Side-chain swaps in a minibinder against ribonuclease VapC

The target is ribonuclease VapC from a Nitrososphaerota archaeon: MKIFIDTSVLSDLKLPEVADEMVKRRLGADEFYLSAITHFQVLWGYSSAGLSAEKYERLLEVTEMGIAPVTRLDSEEAARMKPKRGDLLDALIAACVKRHDANIWTSDKDFLKFLPKARTRLV

The starting minibinder has 67 residues: MIERLRENIENFDPDKMDEVWDYAIEAVLTIEEEFGPDSPEAKEARALAMQIALLFGGENARRALAN

The two are predicted to dock like this:
């Protein structure tokens, strides 16, 4: 199973239930990803604060964290979803999740506009 | 080493990010060398270190935006 972590749930990774499940799934066959949009949001936070992201990027490398690019096909699919202006990034992320046949962990109910309940874990 | 990774997640302190990151990097590399990269120990270490990276990454972004 491929699982995308959305920006909205990053702080919830400290919760014991979420932390234990993530380890258990990773010890199995499940793979965790950030979309390139989520990766940008994290890096943008570092750059906006004037902080180096070097150690963060090193950790992603040594943990082999998957970062999924947003492709031309994702753009075309997201456009077909007809998102409103406030949902543009969600549609792009959802298209990326669909292309990987994946699930997403999020606290943003707006993903249900673009993905079925079966693919969306509301954390 | 695994136990300390878990403690660092449970006792999350954004003011200690650098030392927690340094430890997580060293722990993953040391465990992979000792047990092999495909070992259950290495898989657990990478999973815990990934949680550390994402947790502090998100917290750092939120703190930056608060200023």
């Amino acid at each position: 199973m491929k699982i995308f972590i959305d920006t909205s749930v990053l702080s919830d990774l400290k919760l014991p239930e979420v932390a234990d499940e993530m380890v258990k799934r990773r010890l199995g066959a499940d793979e965790f990803y950030l979309s390139a949009i989520t990766h940008f949001q994290v890096l943008w936070g570092y750059s906006s604060a004037g902080l180096s992201a070097e150690k963060y990027e090193r950790l992603l490398e040594v943990t082999e964290m998957g970062i999924a690019p947003v492709t031309r096909l994702d753009s075309e699919e997201a456009a077909r979803m007809k998102p409103k202006r406030g949902d543009l990034l969600d549609a792009l992320i959802a298209a990326c999740v669909k292309r990987h046949d994946a699930n997403i962990w999020t606290s943003d109910k707006d993903f249900l506009k673009f993905l079925p309940k079966a693919r969306t874990r509301l954390v | 080493m695994i136990e300390r990774l878990r403690e660092n997640i449970e006792n999350f302190d954004p003011d200690k990010m650098d030392e927690v990151w340094d430890y997580a990097i060293e722990a993953v590399l040391t465990i992979e060398e000792e047990f092999g990269p495909d070992s259950p120990e290495a898989k657990e270490a990478r999973a815990l270190a990934m949680q550390i990276a994402l947790l502090f990454g998100g917290e750092n972004a939120r703190r930056a935006l608060a200023n």

The site is mostly helical, with a hydrophobic core that includes target Leu10, Leu13, Met22, Phe32, Leu34, Tyr56, Leu59 and Met65. The binder lays its third helix across this surface, reaching from target Arg26 to Trp44 and Tyr46, while its second helix runs beside target Lys55 and Arg58. Every structure and outcome here is a computed prediction, not a laboratory measurement.

Each design is made from the best so far, the incumbent, and compared with it. The first, L65I, ranks level with the start, which stays in place. Near the end of the third helix, leucine rests on target Trp44, whereas isoleucine only grazes target Thr7. This particular contact with the tryptophan seems dispensable.

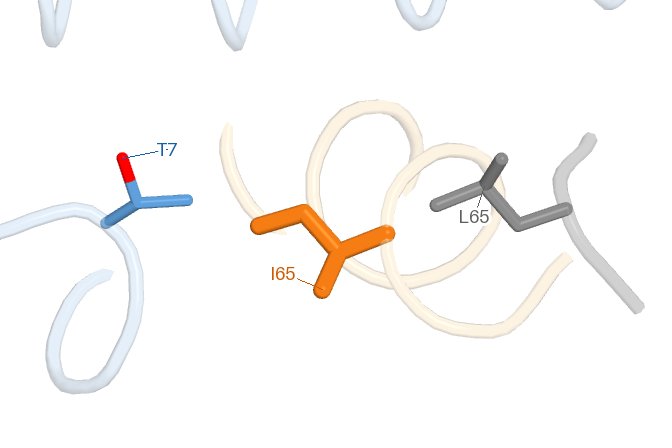
L65I near target Thr7, with the old binder laid onto the new pose, the old side chain in gray, the new in orange and target residues in blue. Dashes in these pictures mark polar contacts in a single prediction; the text counts only contacts that most of the models share.

I25L, in the second helix, leaves predicted binding unchanged and is not kept. Both isomers lie against target Arg58, but leucine trades target Leu59 for Val62, apparently an even exchange of hydrophobic neighbors.

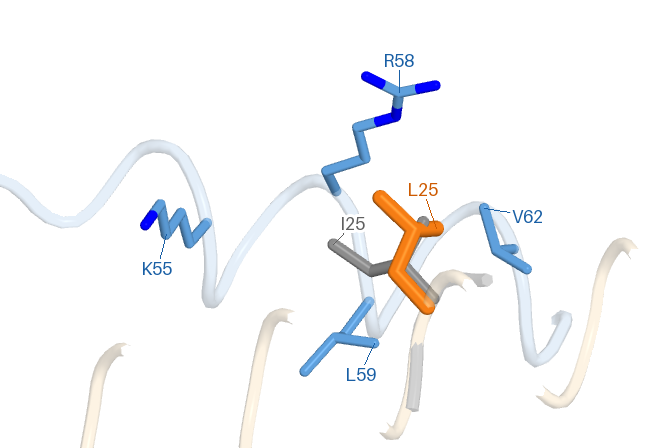
I25L with target Lys55, Arg58, Leu59 and Val62.

A24V is computed to be neutral, so the incumbent stands. Valine reaches from the second helix to sit on target Leu59, which alanine only brushed. Binder Ala61 and Ala64 pick up target Val42 and Trp44, respectively, while binder Trp21 loses target Tyr46, so the changes may cancel.

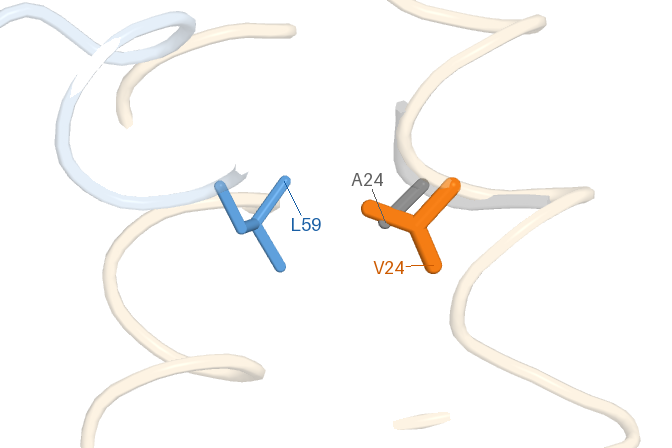
A24V beside target Leu59.

A53E gives a poorer predicted binder and is dropped. In the middle of the third helix, alanine sits against target Tyr56 and Leu59; with glutamate, the binder cannot be placed reliably. The likely problem is a larger, charged group facing a hydrophobic surface that cannot replace its water.

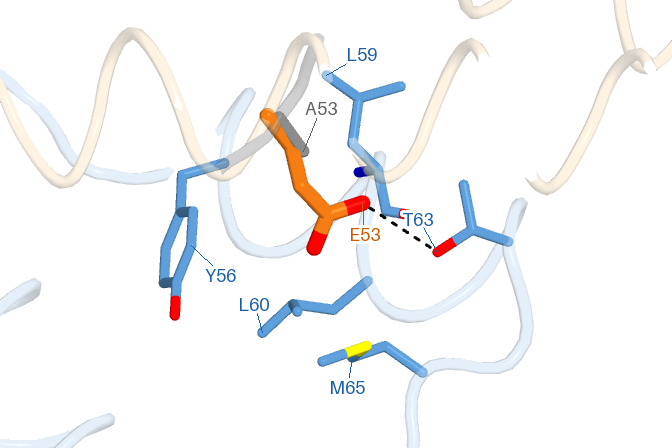
A53E among target Tyr56, Leu59, Leu60, Thr63 and Met65.

R6F ranks lower, and arginine stays. It forms a salt bridge from the first helix to target Asp20, which phenylalanine cannot do. That loss may be the cause, though the variant's pose is too uncertain to tell.

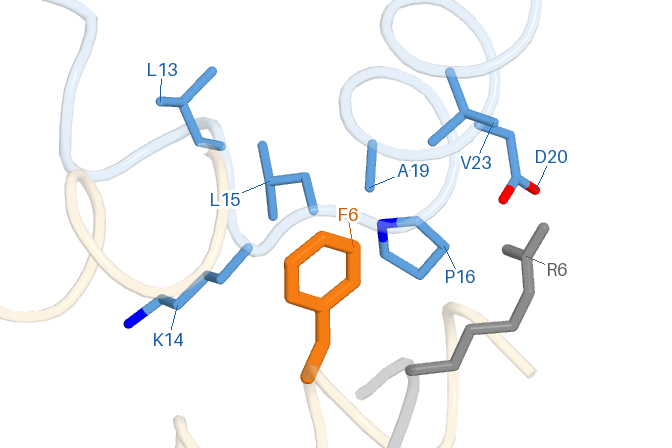
R6F, laid onto the earlier design's pose, near target Lys14, Ala19, Asp20 and Val23.

A49G is predicted to strengthen binding and becomes the incumbent. Either residue at this third-helix position only skims target Leu59 and Thr63, so the explanation probably lies nearby. Binder Leu29 gains target Val62, binder Ile52 gains target Leu59 and binder Leu54 gains target Met22, although binder Leu55 leaves target Ser11. Glycine usually costs helix stability, but removing the methyl may let the surrounding side chains settle closer.

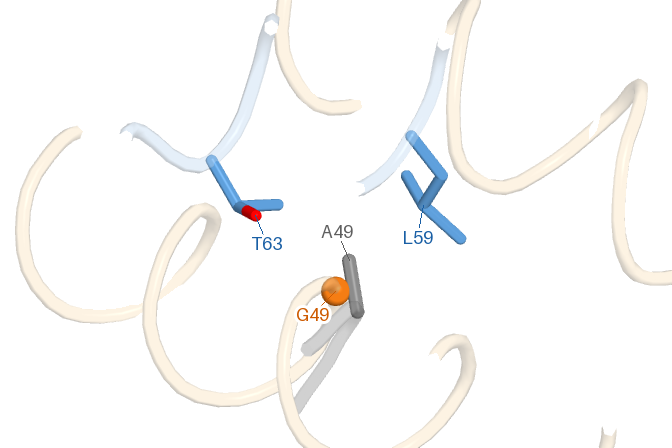
A49G opposite target Leu59 and Thr63.

With N60V the design ranks higher, and the swap is carried forward. Asparagine, late in the third helix, touches target Tyr46 and hydrogen-bonds to it; valine keeps only the packing. Binder Leu55 also regains target Ser11, as binder Leu54 loses target Met22. A nonpolar group may suit this tyrosine better than an amide, whose hydrogen bond must compete with water.

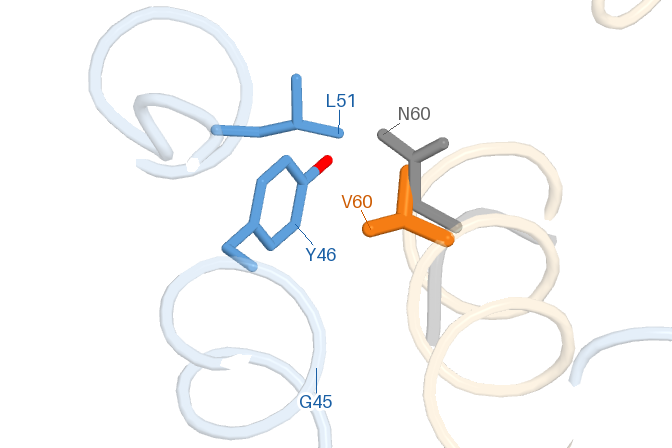
N60V with target Gly45, Tyr46 and Leu51.

M50E makes no real difference to the ranking, so methionine remains. It spreads from the third helix over target Met22, Arg26, Phe32, Thr63 and Met65. Glutamate gives up Met22 and Phe32 but forms a salt bridge with Arg26, which plausibly repays the lost packing. Binder Trp21 also slips off target Tyr46.

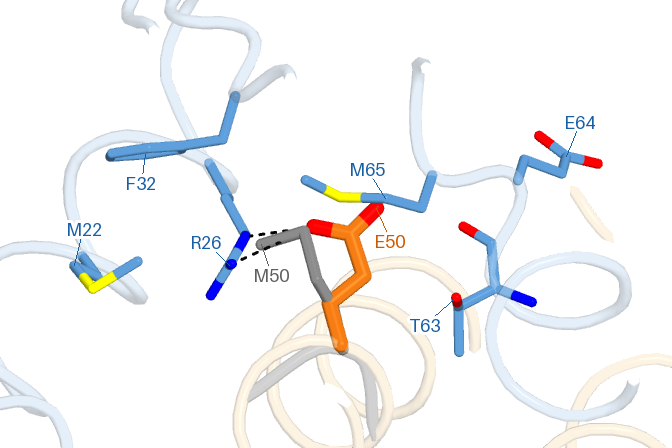
M50E among target Met22, Arg26, Phe32, Thr63 and Met65.

G49F is a far poorer predicted binder and is rejected. Where glycine lightly touched target Leu59 and Thr63, phenylalanine leaves no trustworthy pose. The order of glycine, then alanine, then phenylalanine suggests that the helix passes too close to the target here to accept bulk.

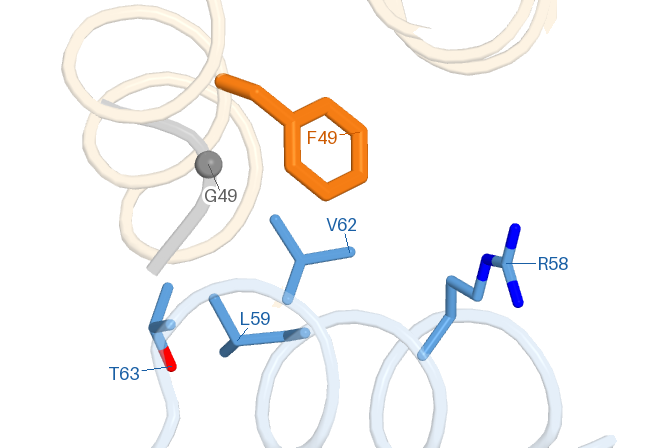
G49F with target Arg58, Leu59, Val62 and Thr63.

Together, K16A and A61Y are computed to be favorable, and both join the incumbent. Binder position 16 lies in a loop and makes no lasting target contact as either residue. In the third helix, Ala61 hardly reached target Gln41, Val42 and Gly45, whereas tyrosine lies against target Thr7, Gln41 and Trp44. Elsewhere, binder Trp21 and Asp22 lose their packing with target Tyr46 and Lys55, respectively, and binder Gln51 loses a hydrogen bond to the backbone of target Leu13. The new aromatic packing is a plausible explanation, but neither swap is tested alone, so the credit belongs to the pair.

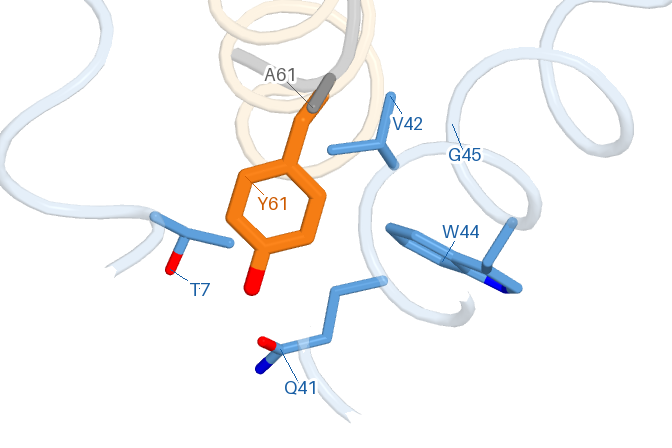
A61Y with target Thr7, Gln41, Val42, Trp44 and Gly45.

A47S yields a better predicted binder and is kept. Alanine, early in the third helix, touches target Arg26 in the incumbent; serine touches both Arg26 and Val23, and binder Glu44 now reaches that valine too. No hydrogen bond appears for the hydroxyl, so a subtle adjustment in packing may be responsible.

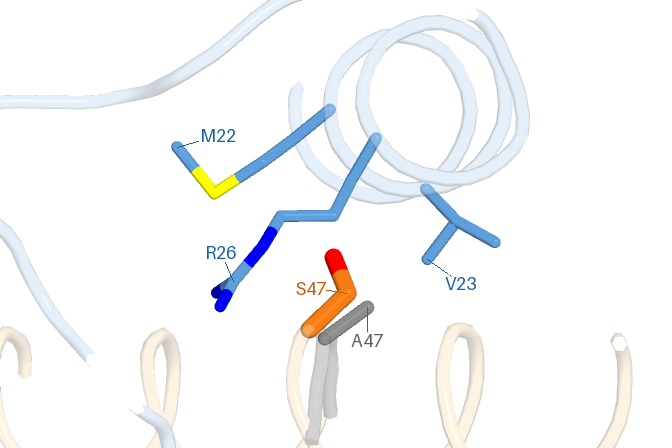
A47S near target Met22, Val23 and Arg26.

W21L ranks higher and takes over as the incumbent. The second-helix tryptophan covered target Lys55, Tyr56 and Leu59, while leucine retains only Lys55. Around it, binder Met17 gains target Tyr46 and binder Asp22 and Ile25 close onto target Lys55, though binder Glu44 leaves target Val23. Removing the rigid indole may let this helix seat better as a whole.

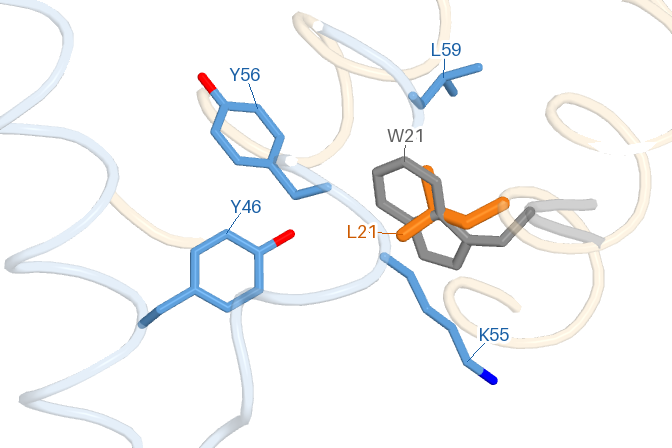
W21L with target Tyr46, Lys55, Tyr56 and Leu59.

A53Y is predicted to weaken binding and is discarded. Tyrosine keeps alanine's partners, target Tyr56 and Leu59, and adds Leu60, Thr63 and Met65. Meanwhile binder Met50, Ile52 and Leu54 lose target Thr63, Leu59 and Met65, respectively. The ring seems to win its contacts by displacing its neighbors.

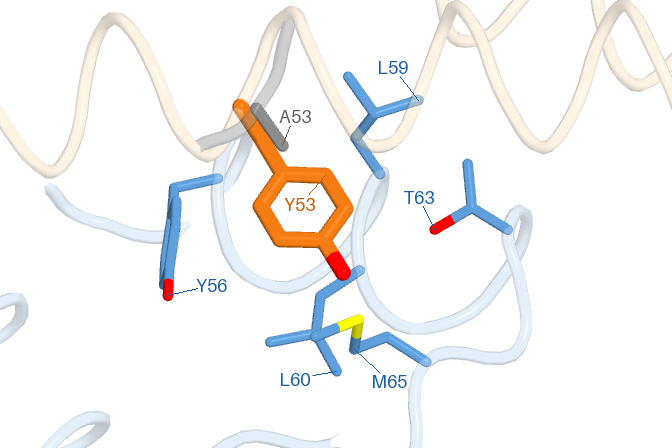
A53Y among target Tyr56, Leu59, Leu60, Thr63 and Met65.

The second-helix pair L21M and L29E ranks about even with the incumbent, and neither is adopted. Methionine adds target Tyr56 and Leu59 to the Lys55 contact. Glutamate stays on target Val62 and forms a salt bridge with target Arg58, while binder Asp18 forms another with target Lys55. The contacts do not explain why these additions bring no gain, and opposing effects of the two swaps remain possible.

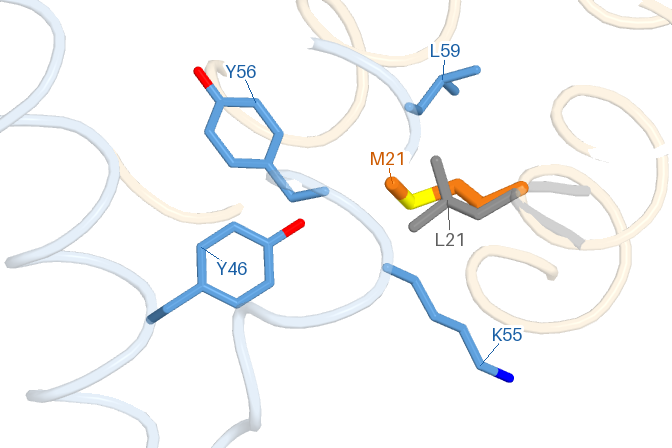
L21M with target Tyr46, Lys55, Tyr56 and Leu59.

A53W is computed to be strongly unfavorable, so alanine stays. Beyond target Tyr56 and Leu59, the indole reaches Leu34, Leu60 and Met65 and hydrogen-bonds to Thr63. Binder Met50 and Leu54 again lose target Thr63 and Met65, and new salt bridges to target Asp20 and Lys55 do not rescue the design. Glutamate, tyrosine and tryptophan all fall below alanine, the largest furthest, which points to a limit on size.

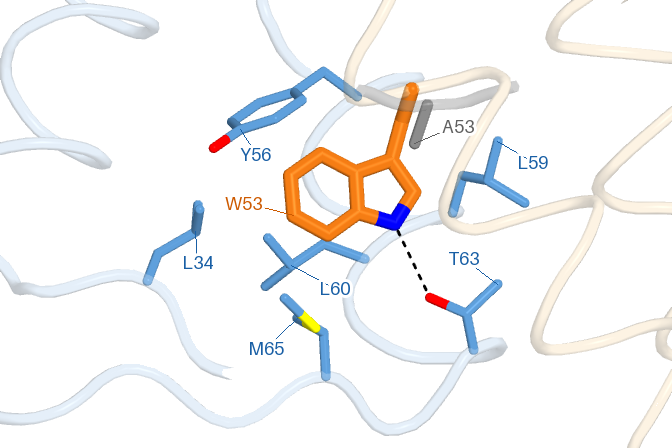
A53W among target Leu34, Tyr56, Leu59, Leu60, Thr63 and Met65.

V60A leaves the ranking essentially unchanged, and valine is retained. Both residues sit against target Gly45 and Tyr46, and the variant adds a salt bridge from binder Asp18 to target Lys55. The earlier gain here may therefore owe more to removing asparagine than to valine's shape.

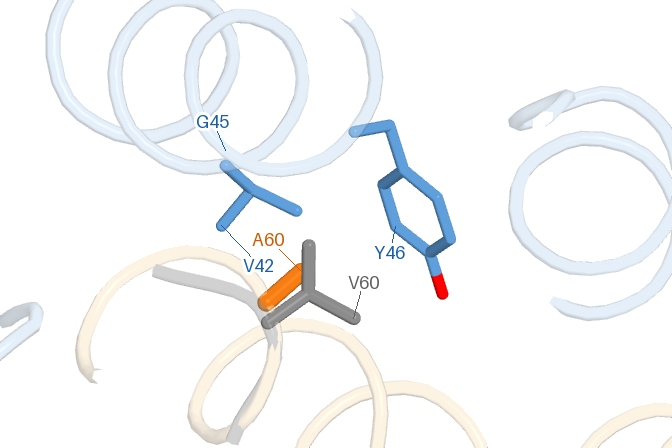
V60A near target Val42, Gly45 and Tyr46.

The best design overall carries K16A, W21L, A47S, A49G, N60V and A61Y. It ranks far higher than the start, and its interface is predicted with confidence.

Its sequence is: MIERLRENIENFDPDAMDEVLDYAIEAVLTIEEEFGPDSPEAKEARSLGMQIALLFGGEVYRRALAN

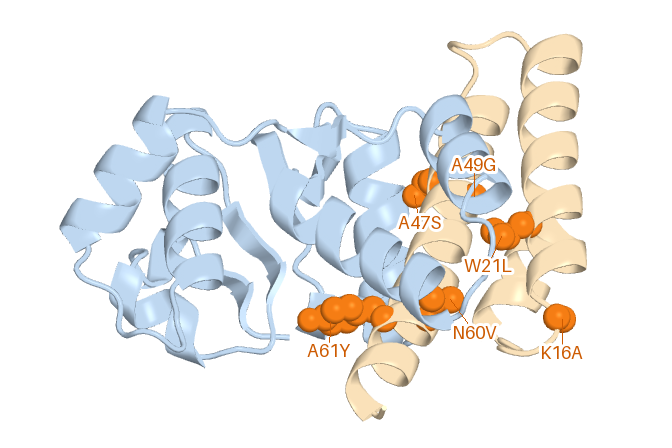
The whole final complex, with the target in pale blue, the binder in pale orange and the side chains that differ from the start as orange spheres.

Against this target, the predictions favor a closely seated, largely hydrophobic third helix. Binder Met50, Leu54 and Leu55 cover the patch around target Leu13, Met22 and Met65, and binder Gln51 hydrogen-bonds to the backbone of target Ala19. Of these, only position 50 is varied, and it tolerates glutamate next to target Arg26. Between them, the binder does best with small residues: serine at 47, glycine at 49 and alanine at 53. Farther along, a small nonpolar residue at 60 suits target Tyr46, and tyrosine at 61, favored in company with K16A, reaches target Trp44.

On the second helix, the predictions prefer leucine to tryptophan at 21, with binder Asp22 paired to target Lys55 and aliphatic residues at 25, 28 and 29 along target Leu59 and Val62. They argue against replacing binder Arg6 with phenylalanine, against glutamate at 53 and, most strongly, against large rings at 49 or 53. Extra contacts for a single side chain are a poor guide here unless its neighbors also keep their fit.